# Fitting an antibody Fv to an Mrr-like N-terminal domain

An arginine projected from a helix of the target, between a tyrosine and a tryptophan, at a site formed by helices and nearby loops. The target was a bacterial restriction system protein containing an Mrr-like N-terminal domain, and the binder was an antibody Fv. All structures and binding effects described here were inferred by computation, not observed.

Target sequence: MNRNDLPNILYDTLDQLGGKADIVSVCKYIWEHYQTQLEHSENLFYTWQYDIRWAATELRKLGKMESAKVSSRGIWKINNRS

Starting Fv: VH: QVQLQESGPGLVKPSETLSLTCTVSGFSVSSYNLHWVRQAPGKGLEWLGVILFTGATYYNTPFTSRLTISVDTSKNQFSLKLSSVTAADTAVYYCARSQAGFGFHWGQGTLVTVSS VL: EIVLTQSPDFQSVTPKEKVTITCRASQSFDEALHWYQQKPDQSPKLLIKHDTILESGIPSRFSGSGSGTDFTLTINSLEAEDAATYYCQQVFSIPLTFGQGTKLEIK

Residues are numbered sequentially along each chain, not by an antibody scheme. Binder residues are marked heavy or light.

In the starting model, that arginine, target R53, lay against light F92 and formed a backbone hydrogen bond with heavy A100. Heavy CDR-H2 covered target W31, F45 and Y46, while light E31 formed a salt bridge with target R60. Each variant was compared with the working design, the best one up to that point.

## 1. Heavy A56V

Heavy A56V was computed to be unfavorable. The alanine, in CDR-H2, had rested against target F45 and Y46, whereas the valine variant could not be placed reliably. A branched side chain may have been too bulky beside these rings, and alanine was retained.

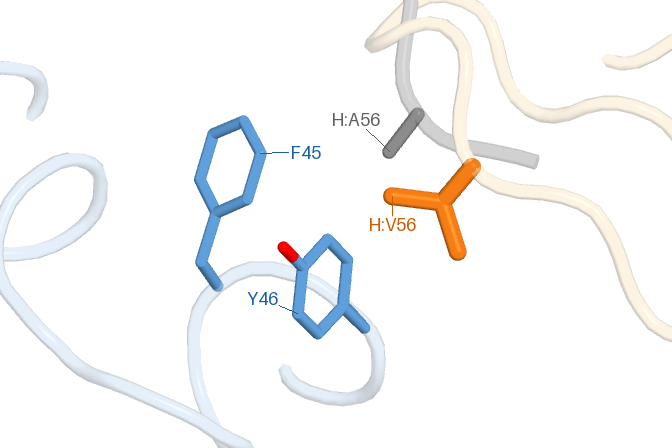
Heavy A56V beside target F45 and Y46, with the old side chain in gray, the new one in orange and target residues in blue. In every panel, a dashed line is a polar contact in that particular model; the text goes by what most predictions agree on, which may be fewer bonds.

## 2. Heavy T57S

The mutation heavy T57S was computed to be neutral. Threonine and serine alike only grazed target Y46 from CDR-H2, so the deleted methyl group probably contributed little. The working design did not change.

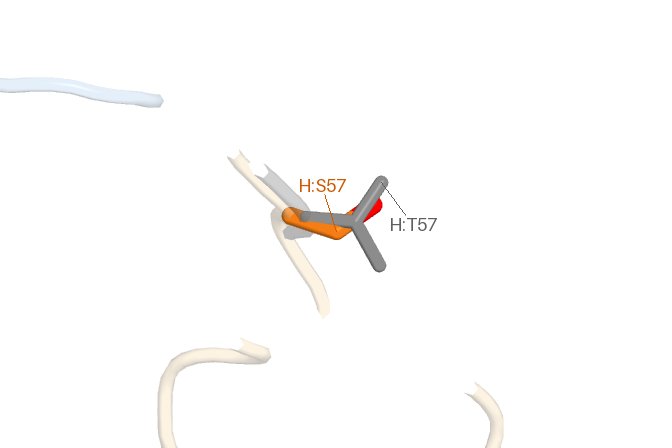
Heavy T57S, with no target residue near enough to be drawn.

## 3. Heavy A100T

In CDR-H3, heavy A100T was computed to be unfavorable. Alanine had packed against target Q49 while making its backbone hydrogen bond to target R53. Threonine gave no dependable model of the complex, perhaps because branching next to the backbone hindered this close approach. Alanine stayed.

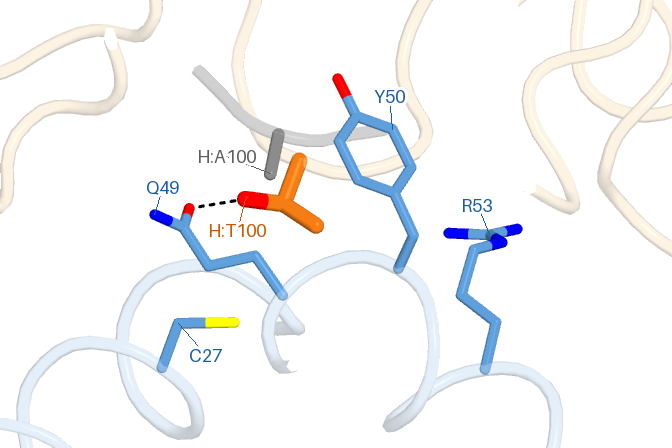
Heavy A100T among target C27, Q49, Y50 and R53.

## 4. Heavy L52F

Heavy L52F was computed to make little difference and was not adopted. This CDR-H2 leucine had skimmed target Y46, Q49 and Y50. Phenylalanine settled against the last two, and heavy A100 gained contact with target Y50, but the added packing brought no predicted advantage.

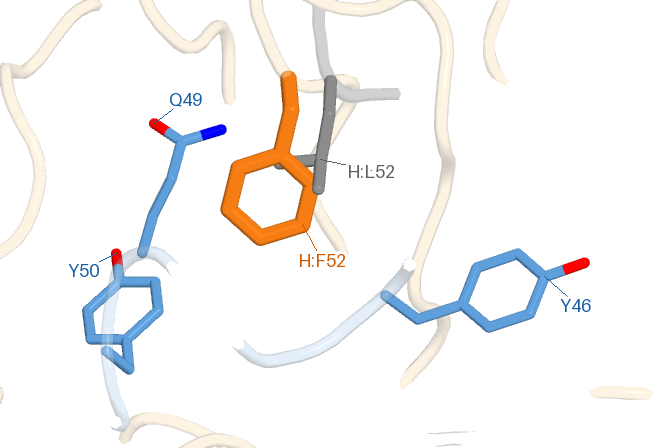
Heavy L52F near target Y46, Q49 and Y50.

## 5. Heavy T57A and light I94L

Together, heavy T57A and light I94L were computed to be favorable, and both entered the working design. Heavy residue 57 remained at the fringe of target Y46, and the leucine in light CDR-L3 lay against target T47 and Y50 just as isoleucine had. These contacts did not explain the gain, and neither mutation was tested alone.

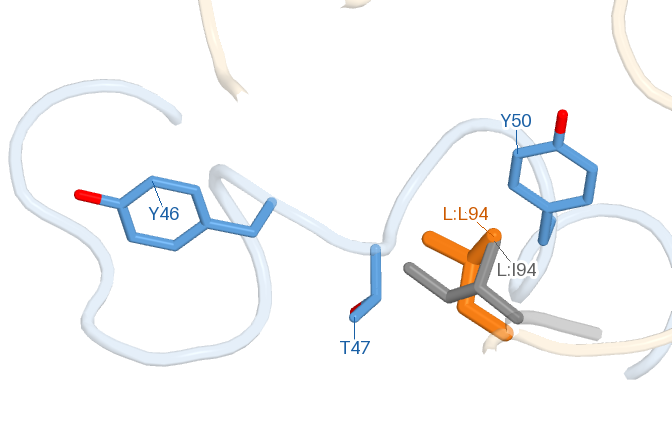
Light I94L beside target Y46, T47 and Y50.

## 6. Light L94N

Light L94N was computed to be strongly unfavorable. Leucine had offered a nonpolar surface to target T47 and Y50, and with asparagine no trustworthy binding geometry emerged. An amide is similar in size but costly to remove from water, which suggested a preference for a hydrophobic residue here. Leucine was kept.

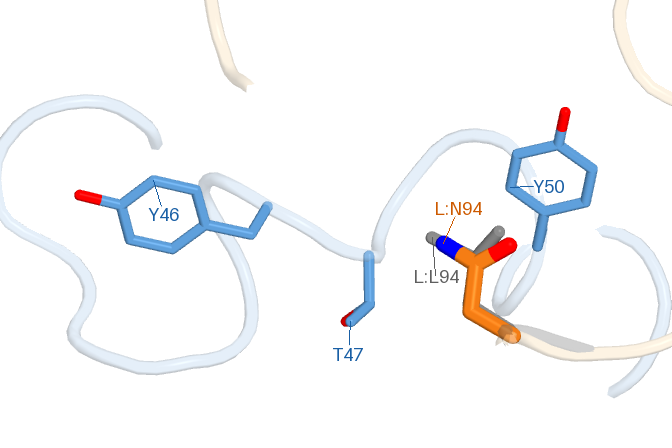
Light L94N, laid onto the earlier design's pose, with target Y46, T47 and Y50.

## 7. Heavy F102S

Heavy F102S, in CDR-H3, was computed to be strongly favorable and was carried forward. Although the phenylalanine had met target V24 in the starting model, in the working design it only brushed target I23 and R53. Serine kept a marginal contact with target R53.

The larger changes lay elsewhere. Heavy L52 now packed against target Y46, heavy F53 reached target W48, and heavy A100 exchanged target Q49 for C27, while light E31 lost its packing against target R73. Removing a bulky, poorly engaged ring may have let the heavy-chain loops seat better.

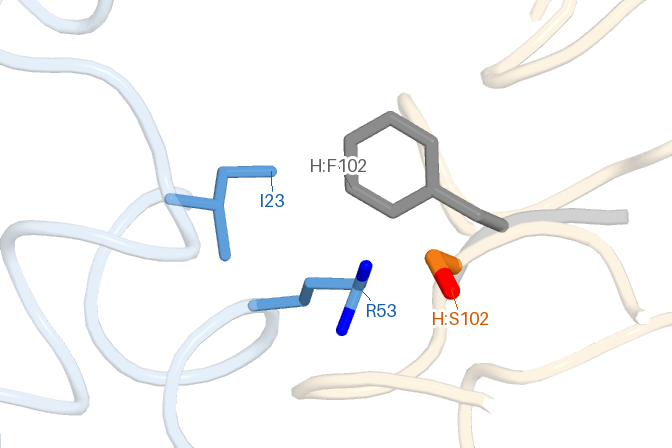
Heavy F102S near target I23 and R53.

## 8. Heavy A100M

The heavy A100M variant was computed to be strongly unfavorable and was set aside. Methionine preserved alanine's contact with target C27 and its backbone hydrogen bond to target R53, and also reached target V24 and Q49. However, light E31 lost its own backbone hydrogen bond to target R53. Taken with the threonine result, this suggested a tight space in which extra volume disturbed the wider interface.

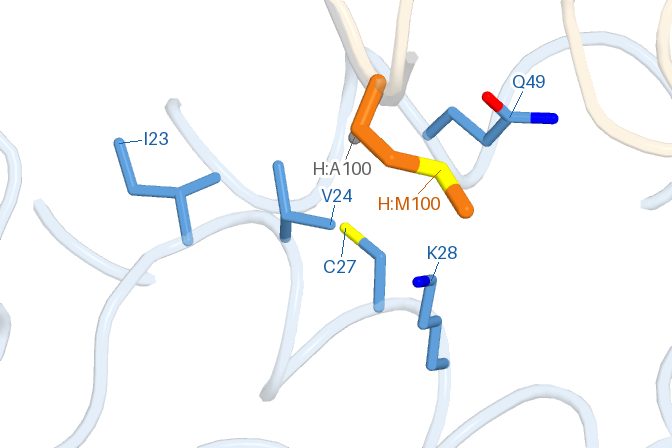
Heavy A100M among target I23, V24, C27, K28 and Q49.

## 9. Light V91L

In CDR-L3, light V91L was computed to be strongly unfavorable, so valine remained. Both side chains made only glancing contact with target Y50 and R53, leaving the penalty unexplained. One possibility was that leucine upset packing within the Fv itself.

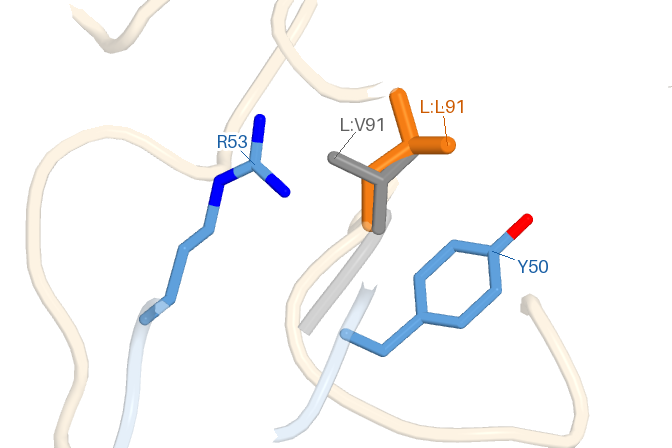
Light V91L near target Y50 and R53.

## 10. Heavy L52P

Heavy L52P was computed to be roughly neutral and was not carried forward. Leucine's packing against target Y46 gave way to a faint contact between proline and target Q49. Meanwhile, heavy A100 gained packing against target V24 and a backbone hydrogen bond to target Q49, which may have offset the loss.

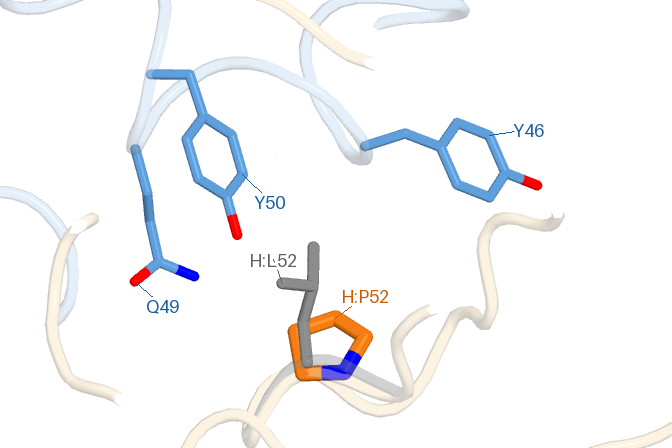
Heavy L52P with target Y46, Q49 and Y50.

## 11. Light V91Y

Light V91Y was computed to be strongly unfavorable. Valine had scarcely reached target Y50 and R53, yet tyrosine left the placement of the Fv uncertain. Both larger replacements had now fared poorly, consistent with limited room at this position. The working design kept valine.

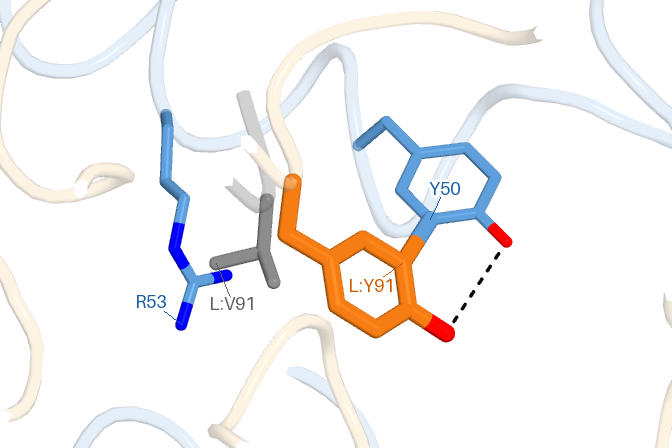
Light V91Y beside target Y50 and R53.

## 12. Light D30Q

The CDR-L1 mutation light D30Q was computed to be favorable and joined the working design. Aspartate had lightly touched target R53 and A68, and glutamine did the same while also grazing target R60. Elsewhere, light H50 gained a hydrogen bond to target R53, and heavy A100 packed against target V24. The benefit of the longer, uncharged side chain may therefore have been indirect. Despite the nearby arginines, a negative charge did not appear necessary here.

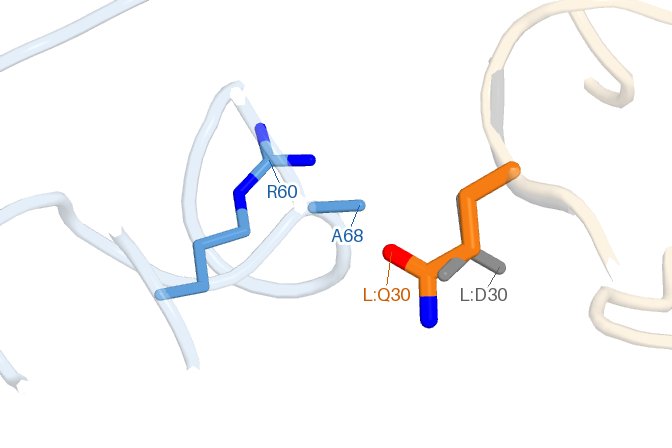
Light D30Q near target R60 and A68.

## 13. Heavy N33Y

Heavy N33Y was computed to be strongly unfavorable. The asparagine, in CDR-H1, had formed a hydrogen bond with target Q49, and the tyrosine variant yielded no reliable complex. A large ring with a distant hydroxyl probably could not reproduce the geometry of the compact amide, which was retained.

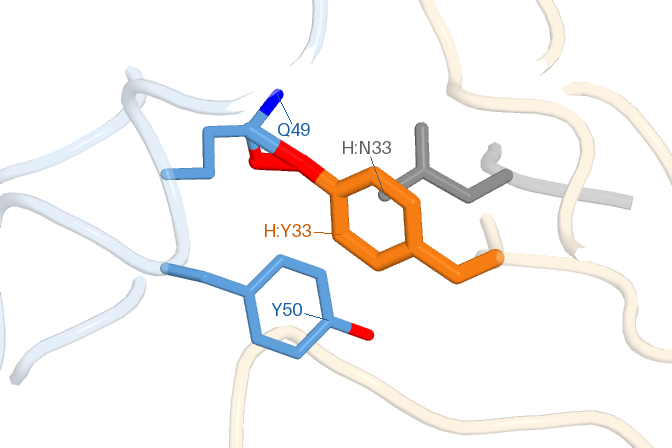
Heavy N33Y beside target Q49 and Y50.

## 14. Heavy F53Q

In CDR-H2, heavy F53Q was computed to be strongly unfavorable. Phenylalanine had nestled against target W31, W48 and Q49, whereas glutamine kept only a slight contact with the last. A flexible polar side chain was presumably a poor substitute for an aromatic face beside the tryptophans. Phenylalanine stayed.

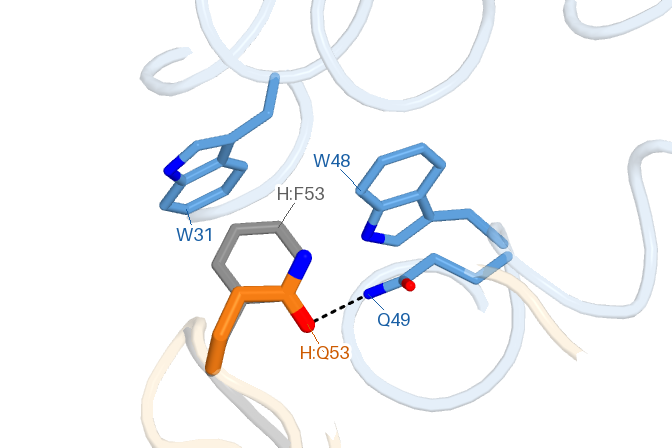
Heavy F53Q among target W31, W48 and Q49.

## 15. Heavy T54R and heavy Q99G

The combination of heavy T54R and heavy Q99G was computed to be strongly unfavorable, and neither was kept. The CDR-H2 threonine had lain against target W31 and F45, and the CDR-H3 glutamine against target V24. The variant could not be positioned with confidence. Arginine may have crowded the aromatic patch, or glycine may have removed packing and loosened its loop, but the two effects could not be separated.

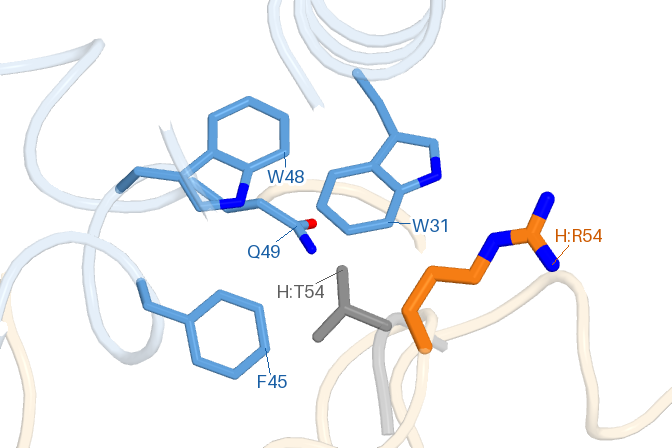
Heavy T54R near target W31, F45, W48 and Q49.

## The resulting design

The best design of the series carried heavy T57A and F102S with light D30Q and I94L. Relative to the start it was computed to be strongly favorable, and its interface was predicted with confidence.

Final Fv: VH: QVQLQESGPGLVKPSETLSLTCTVSGFSVSSYNLHWVRQAPGKGLEWLGVILFTGAAYYNTPFTSRLTISVDTSKNQFSLKLSSVTAADTAVYYCARSQAGSGFHWGQGTLVTVSS VL: EIVLTQSPDFQSVTPKEKVTITCRASQSFQEALHWYQQKPDQSPKLLIKHDTILESGIPSRFSGSGSGTDFTLTINSLEAEDAATYYCQQVFSLPLTFGQGTKLEIK

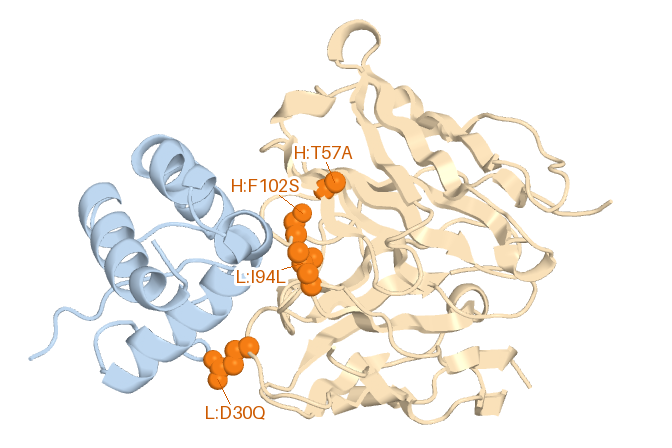
The final complex, with the target in pale blue, the binder in pale orange and the side chains that differ from the start as orange spheres.

## What this target wants from a binder

The predictions favored closely fitted nonpolar groups over the target's aromatic surface: a ring at heavy 53 against target W31 and W48, a small alanine at heavy 56 against target F45 and Y46, and an aliphatic residue at light 94 against target Y50. Heavy T54 and Q99 also supplied packing, as did light I53, F92 and L96, although none was varied alone.

The favored polar contacts included a compact amide at heavy 33 for target Q49. Target R53 formed a hydrogen bond with light H50 and backbone hydrogen bonds with heavy A100, heavy G101 and light E31. That glutamate, which was never mutated, also paired with target R60 and hydrogen-bonded to target W76.

Near target R53, the predictions preferred modest size, with alanine at heavy 100, serine over phenylalanine at heavy 102 and valine at light 91. They also preferred glutamine to aspartate at light 30, while heavy 52 tolerated quite different shapes. They argued against added bulk at heavy 33, 56 and 100 or light 91, and against polar amides at heavy 53 or light 94.